# Mutations in a minibinder against quinol monooxygenase YgiN

Target, YgiN from Rhizobium: MLIAIVDFIVAPESRDAVVARLLQDSKAIRAMEGNLAFSPYVDPVDEKAVRVWHEWRDVEHFRAYTASEIFKQLGLVLRPLMKAPPVSRRMMSEVLETVA

Starting binder, 83 residues: SDELIEYIDELAEAVKEGDKLEIQILLKKIRKAVKNEVSPDKKDKAEDLMDEISWYYVVGGLESEENKNEILELIEELKKVVQ

Modelled complex:
């Protein structure tokens, strides 16, 4: 599966609105074919930091997401709020074990 | 400036070729040139286009032909703004 981790910074006063928008869009993104996860996170110490963790079955499903209207609209909302260009890391991986 | 236009043209070629190292270098050079050289009445739009290019390039990547084409369209718009 593909794991993508997107990190970016926003003004501290914007972070709650950014998280709220990501939560709103996450429902539709999780319903997309091949999505395995999509979640926003905040750093407990750095009030500017936002992270998006998302997982896709393969690269082709990730490509379909990045070509989607949802991806475009999310970019239109988020990029004006970013204080610097985002950083993204993408990894091909497999789950070795899930322990509960 | 002519140097800024040259960087923008080089960026379009690097995107077409998928040359990720060259793209990274050129994005940094173009942001600096936009900040320092573009007139105040055009600077906000040029910076907005650079941020939009970064969204599609960094977050979307070059694996999608649709994202690549979007990046190339944004680069052409940037060139028009700074000319």
């Amino acid at each position: 599966m593909l794991i993508a981790i997107v990190d970016f910074i926003v003004a501290p006063e914007s972070r709650d609105a950014v998280v709220a928008r990501l939560l709103q869009d996450s429902k539709a993104i999780r319903a997309m074919e091949g999505n395995l996860a999509f979640s926003p996170y905040v750093d407990p110490v750095d009030e500017k930091a936002v992270r998006v963790w998302h997982e896709w079955r393969d690269v082709e499903h990730f490509r379909a997401y990045t070509a989607s209207e949802i991806f475009k609209q999310l970019g239109l909302v988020l990029r004006p709020l970013m204080k610097a260009p985002p950083v993204s890391r993408r990894m091909m991986s497999e789950v070795l074990e899930t322990v509960a | 400036s002519d140097e800024l236009i040259e960087y923008i043209d080089e960026l379009a070629e690097a995107v077409k070729e998928g040359d990720k190292l060259e793209i990274q270098i050129l994005l940094k050079k173009i942001r600096k040139a936009v900040k320092n050289e573009v007139s105040p009445d055009k600077k906000d739009k040029a910076e907005d286009l650079m941020d939009e290019i970064s969204w599609y390039y960094v977050v979307g990547g070059l694996e999608s032909e649709e994202n690549k084409n979007e990046i190339l369209e944004l680069i052409e718009e940037l060139k028009k703004v700074v000319q």

The site spans a helical stretch of the target, including Arg63, Phe71 and Arg79, and a loop and strand running from Met82 to Arg90. The binder's third helix initially rests Trp55, Tyr56 and Val59 against target Phe71, sets Val58 beside the strand, and pairs Glu52 with target Arg79. Below, residues belong to the binder unless marked as the target's.

All structures and binding effects described here are computed predictions, and none has been measured.

## Tyrosine 57 to phenylalanine, glycine 60 to proline

This design is predicted to bind far more weakly than the starting binder. Originally, Tyr57 grazes target Arg90 and Gly60 lies near target Phe62, Thr66 and Phe71; the mutant has no reliable placement. Proline probably distorts the third helix, though its effect is not isolated.

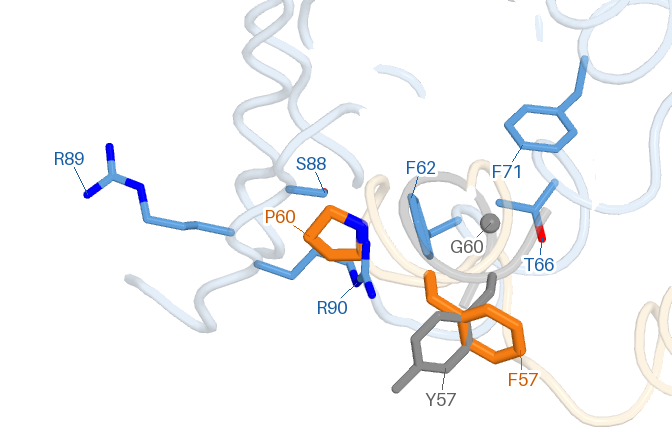
Glycine 60 to proline and tyrosine 57 to phenylalanine, overlaid on the earlier pose near target Phe71 and Arg90, with old side chains gray, new ones orange and target residues blue. In every panel, a dashed line is a polar contact in that particular model; the text follows the consensus of the predictions, so the two can differ.

## Serine 54 to threonine

The mutation is predicted to strengthen binding and is carried forward. Ser54, in the third helix, only brushes target Pro85, whereas threonine packs against it. The added methyl group plausibly suits the nonpolar proline ring.

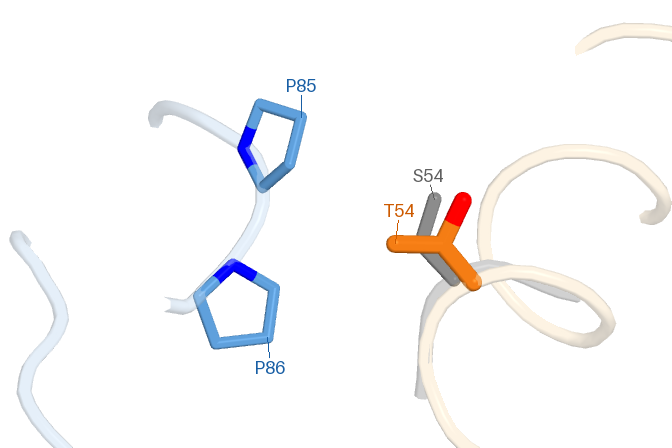
Serine 54 to threonine beside target Pro85 and Pro86.

## Valine 58 to glycine, glutamate 63 to arginine

Predicted binding is much worse than for the best design so far. Val58 had rested on target Pro86, Val87 and Ser88, and Glu63 on target Arg63, but no dependable complex now emerges. Glycine removes a packing side chain, and arginine brings like charges together; either could be responsible.

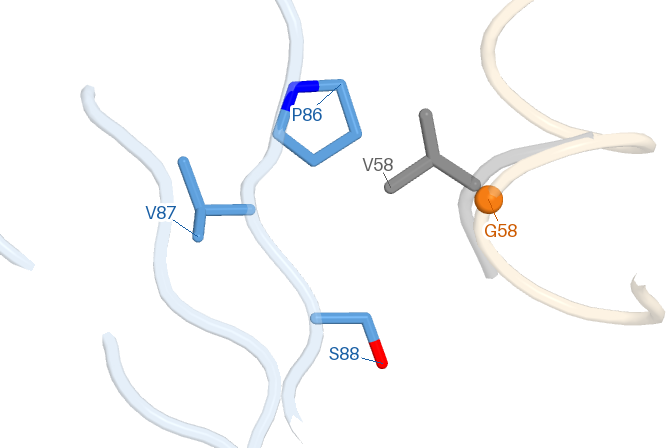
Valine 58 to glycine, overlaid on the earlier pose near target Pro86, Val87 and Ser88.

## Glycine 60 to isoleucine

This mutation alone is predicted to weaken binding greatly, leaving the binder's position uncertain. Gly60 makes only glancing contact with target Phe62, Thr66 and Phe71, yet the gap is probably too tight for a branched side chain.

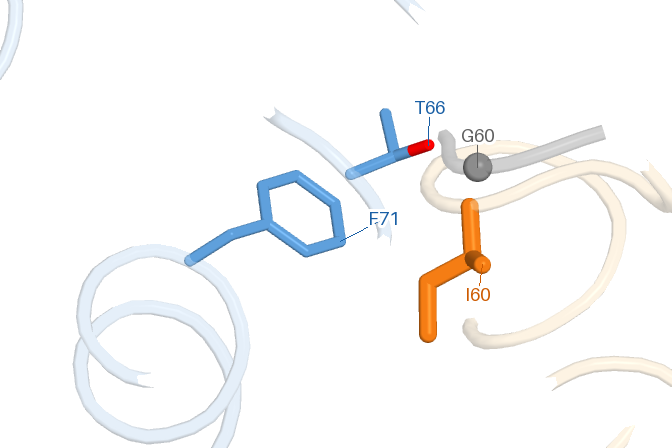
Glycine 60 to isoleucine near target Thr66 and Phe71.

## Glutamate 63 to aspartate, serine 64 to glycine

With these loop mutations the binder is predicted to bind more tightly, and both are kept. Asp63 retains the packing against target Arg63 and adds a salt bridge and a backbone hydrogen bond, while position 64 largely loses contact with that arginine. A flexible glycine may help the loop present the shorter acid.

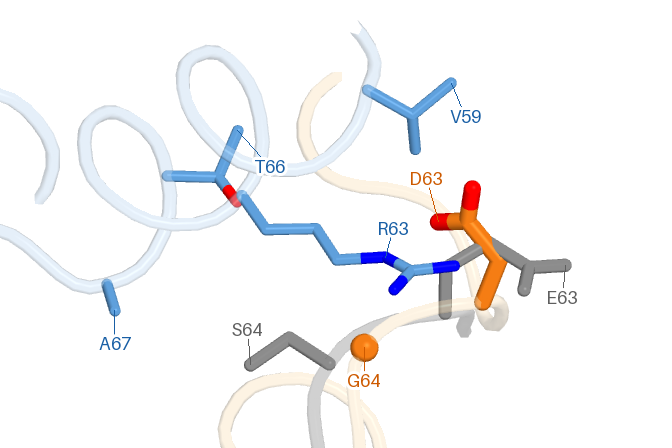
Glutamate 63 to aspartate and serine 64 to glycine near target Arg63, Thr66 and Ala67.

## Glycine 61 to serine, glutamate 66 to tryptophan

The pair is predicted to weaken binding sharply, and no bound arrangement is trustworthy. Beforehand, loop residue Gly61 skims target Arg90, and Glu66 in the fourth helix skims target Ala67. These light contacts explain little, although the loop may need glycine, or tryptophan may be too bulky.

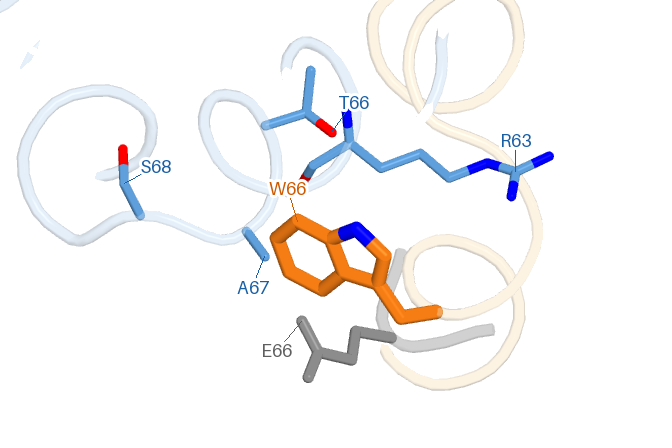
Glutamate 66 to tryptophan, overlaid on the earlier pose near target Thr66 and Ala67.

## Aspartate 63 to tyrosine, glycine 64 to glutamine

This design is predicted to bind far worse and cannot be placed reliably. Neutral tyrosine cannot reproduce the salt bridge from Asp63 to target Arg63, and glutamine may restrict the loop that supports it.

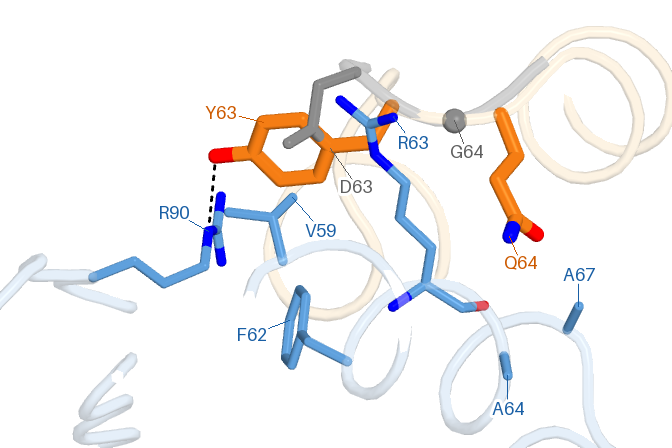
Aspartate 63 to tyrosine and glycine 64 to glutamine near target Phe62 and Arg63.

## Glutamate 52 to tryptophan, tryptophan 55 to glutamine

Much weaker binding is predicted, with no well-defined complex. In the best design so far, Glu52 lies against target Arg79, and Trp55 covers target Phe71, Leu74, Gly75, Leu78, Arg79 and Met82. Polar glutamine probably fills this largely hydrophobic patch poorly, and a tryptophan one turn away does not appear to compensate.

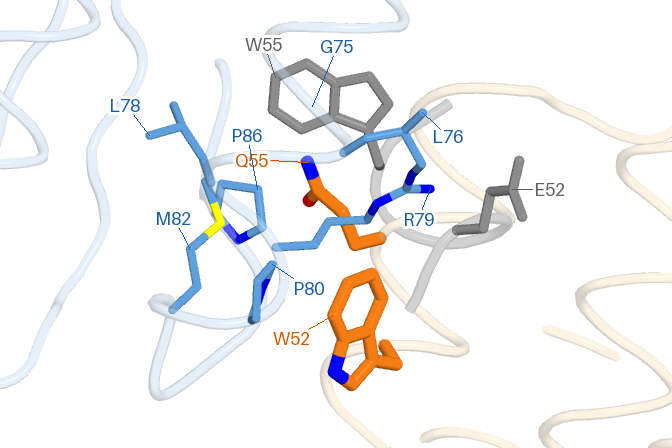
Tryptophan 55 to glutamine and glutamate 52 to tryptophan near target Gly75, Arg79 and Met82.

## Tyrosine 57 to glutamate, valine 58 to leucine

Together these are predicted to weaken binding severely, and the new contacts are unresolved. Val58 had packed along the target strand, with a backbone hydrogen bond to target Arg90, which Tyr57 only grazes. Longer leucine may fit less well, but replacing the neighbouring ring with a charge could also matter.

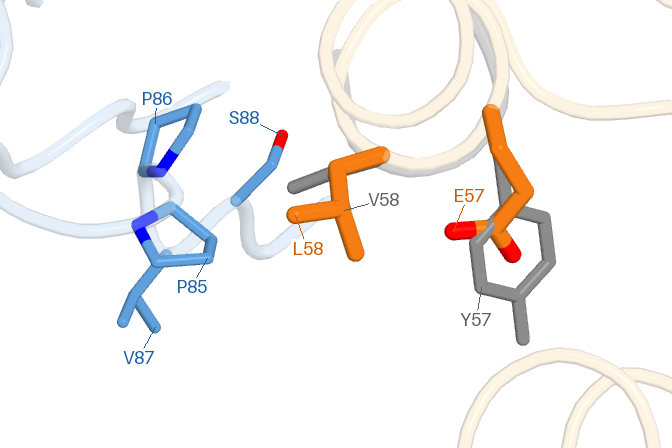
Valine 58 to leucine and tyrosine 57 to glutamate beside target Pro85 through Ser88.

## Leucine 21 to arginine, glutamine 24 to asparagine

This design is predicted to bind better and becomes the best design so far. Both positions lie in the second helix and lack persistent target contacts before and after, so contacts do not explain the gain.

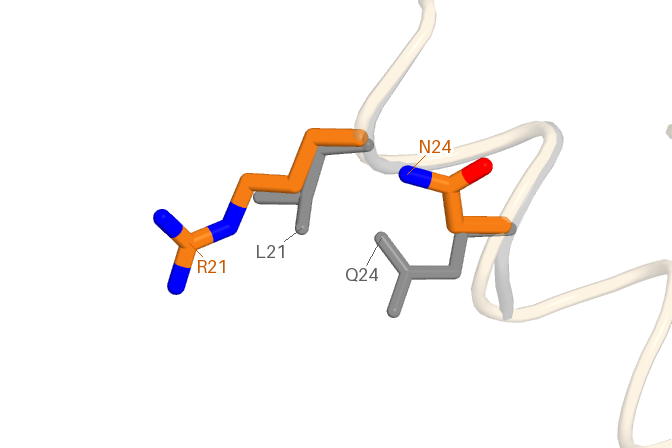
Leucine 21 to arginine and glutamine 24 to asparagine, with no target residue nearby.

## Glutamate 65 to alanine, glutamate 77 to lysine

Predicted binding is essentially unchanged, and the mutations are not kept. Neither fourth-helix position engages the target steadily in either form, which may explain why the charge changes are tolerated.

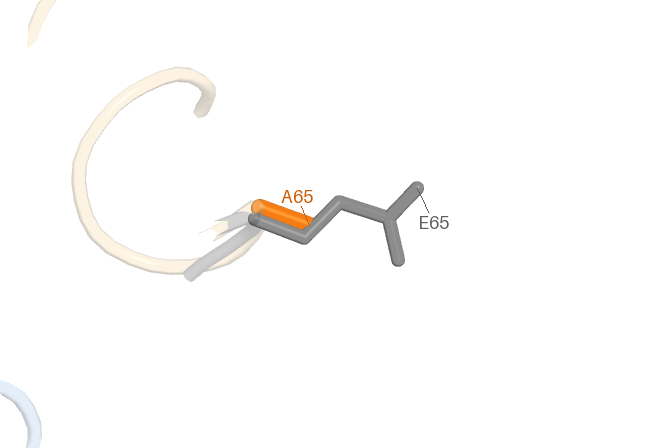
Glutamate 65 to alanine, with no target residue close enough to draw.

## Glutamate 52 to asparagine, valine 58 to leucine

The binder is predicted to bind much more weakly, without a credible position on the target. Asparagine cannot keep the salt bridge from Glu52 to target Arg79, and leucine may disturb valine's fit against target Pro86 through Ser88. Their effects cannot be separated.

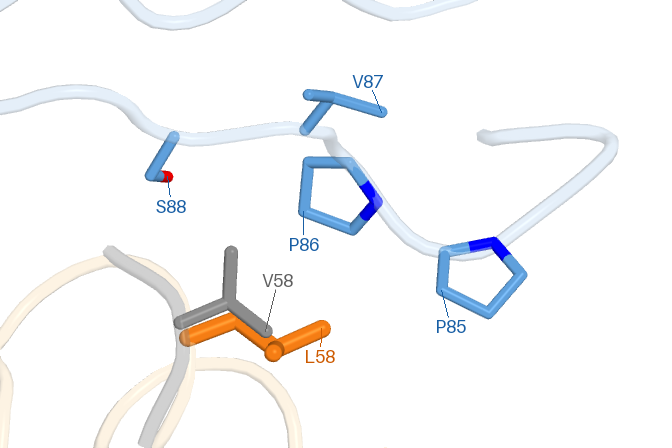
Valine 58 to leucine beside target Pro85 through Ser88.

## Aspartate 51 to serine, valine 58 to leucine, asparagine 67 to isoleucine

This combination is predicted to bind worse. Leu58 packs against target Pro86 but no longer Val87 or Ser88, although it makes backbone hydrogen bonds to target Ser88 and Arg90. Ile67 still touches target Thr66 but loses asparagine's hydrogen bond, and Trp55 loses contact with target Leu78.

New hydrogen bonds from Ser51 and Asp48 to target Arg79, plus an Asp48 salt bridge, apparently do not offset these losses. Leucine 58 thus permits a modelled complex, but every design containing it fares worse, always alongside other mutations.

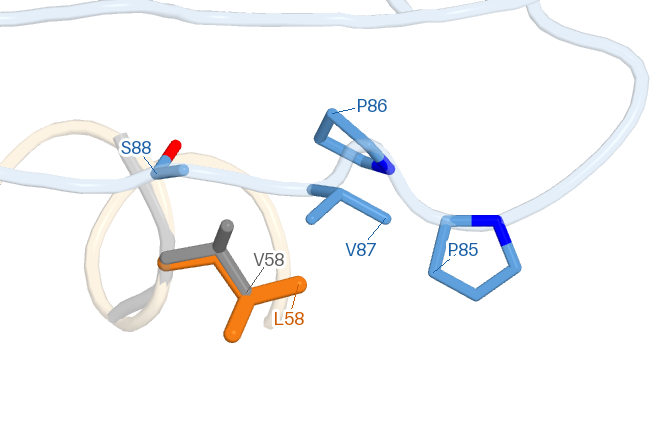
Valine 58 to leucine with target Pro85, Pro86, Val87 and Ser88.

## Aspartate 41 to glutamate, aspartate 48 to glutamate

These mutations leave predicted binding about the same and are not retained. Both preserve charge, and neither loop position 41 nor helical position 48 holds a lasting target contact before or after.

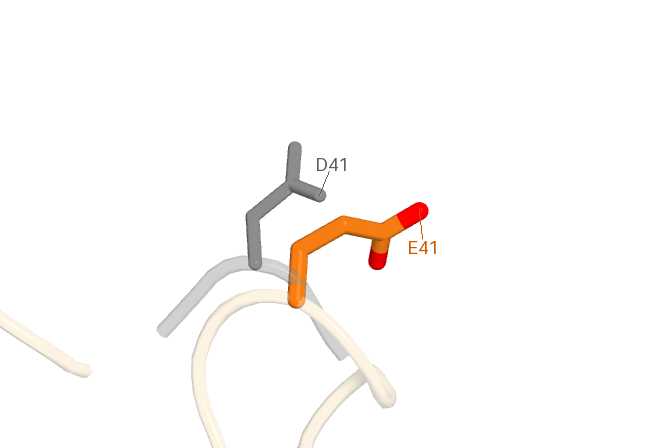
Aspartate 41 to glutamate, with no target residue nearby.

## Tryptophan 55 to glycine

Removing this side chain is predicted to weaken binding drastically, and no reliable interface remains. Glycine offers nothing to replace the indole ring against target Phe71, Leu74, Met82 and their neighbours. This single mutation supports Trp55 as a hydrophobic anchor, although glycine may also loosen the helix.

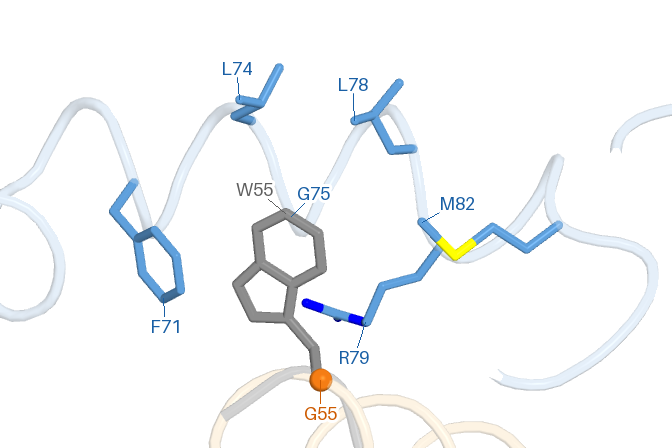
Tryptophan 55 to glycine, overlaid on the earlier pose near target Phe71, Leu74 and Met82.

## Serine 39 to proline, glutamate 52 to glutamine, glutamate 70 to lysine

Tighter binding is predicted, and all three mutations are carried forward. Position 52 gives up its salt bridge with target Arg79, and glutamine instead hydrogen-bonds to the backbone of target Gly75 and lies against target Leu76. Asp51 takes over the salt bridge. Loop position 39 remains without steady contact.

The rearrangement may outweigh several apparent costs. Lys70 and Arg31 sit near like charges, target Lys72 and Arg79 respectively, and packing is lost between Trp55 and target Leu78, Val58 and target Ser88, and Asn67 and target Thr66. No one mutation can be credited.

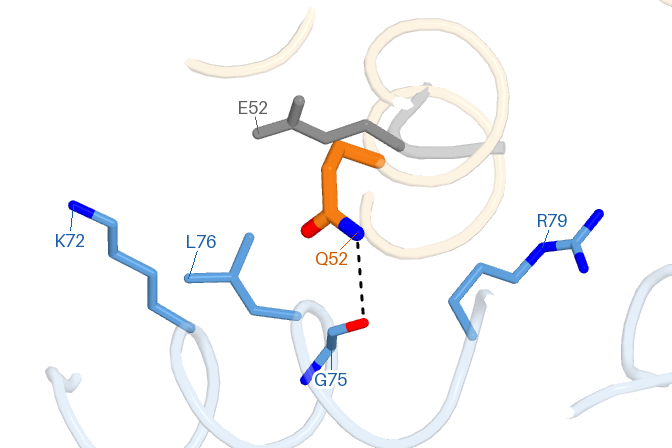
Glutamate 52 to glutamine near target Lys72, Gly75, Leu76 and Arg79.

## Aspartate 51 to glutamate

The longer acid is predicted to weaken binding. It keeps the packing and salt bridge with target Arg79, but Trp55 loses contact with that arginine and Gln52 loses its hydrogen bond to target Gly75. The extra methylene probably shifts the local geometry.

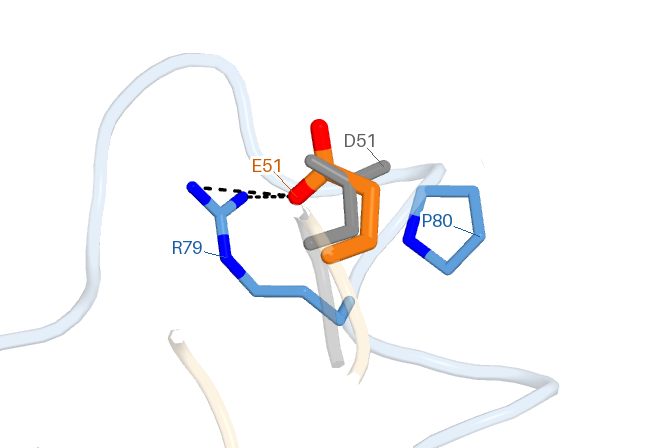
Aspartate 51 to glutamate beside target Arg79 and Pro80.

## Glutamate 76 to aspartate

Binding is predicted to stay much the same, and the mutation is not kept. Neither acid makes steady target contact from this fourth-helix position.

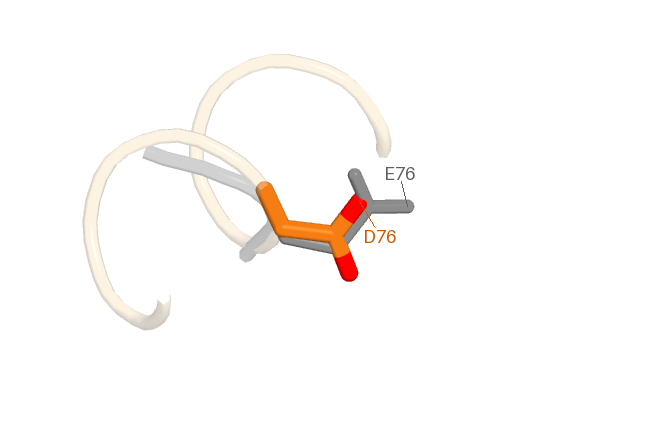
Glutamate 76 to aspartate, with no target residue close enough to draw.

## The resulting design and the target's preferences

Best design overall: SDELIEYIDELAEAVKEGDKREINILLKKIRKAVKNEVPPDKKDKAEDLMDQITWYYVVGGLDGEENKNKILELIEELKKVVQ

It carries Arg21, Asn24, Pro39, Gln52, Thr54, Asp63, Gly64 and Lys70. It is predicted to bind far better than the starting binder, with a confidently modelled interface.

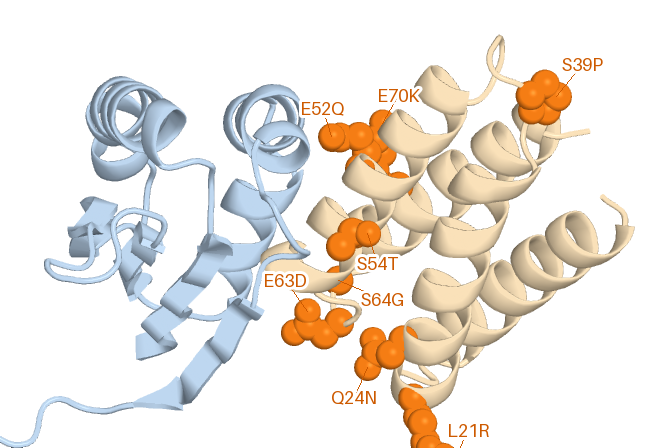
The final complex, with the target pale blue, the binder pale orange and side chains that differ from the start as orange spheres.

The predictions favor a nonpolar centre on the third helix: a large aromatic at 55 against target Phe71, Leu74 and Met82, threonine at 54 against target Pro85, and compact valine at 58 beside the strand. Tyr56 and Val59 also pack against target Phe71, but are untested. Around this centre, the predictions favor short acids at 51 and 63 for target Arg79 and Arg63, with glutamine at 52 reaching the target backbone and glycine at 64 in the loop.

They disfavor removing Trp55, adding bulk at Gly60 and lengthening Asp51. Less certainly, because those mutations come in combinations, they also disfavor replacing Val58, Gly61 or Asp63.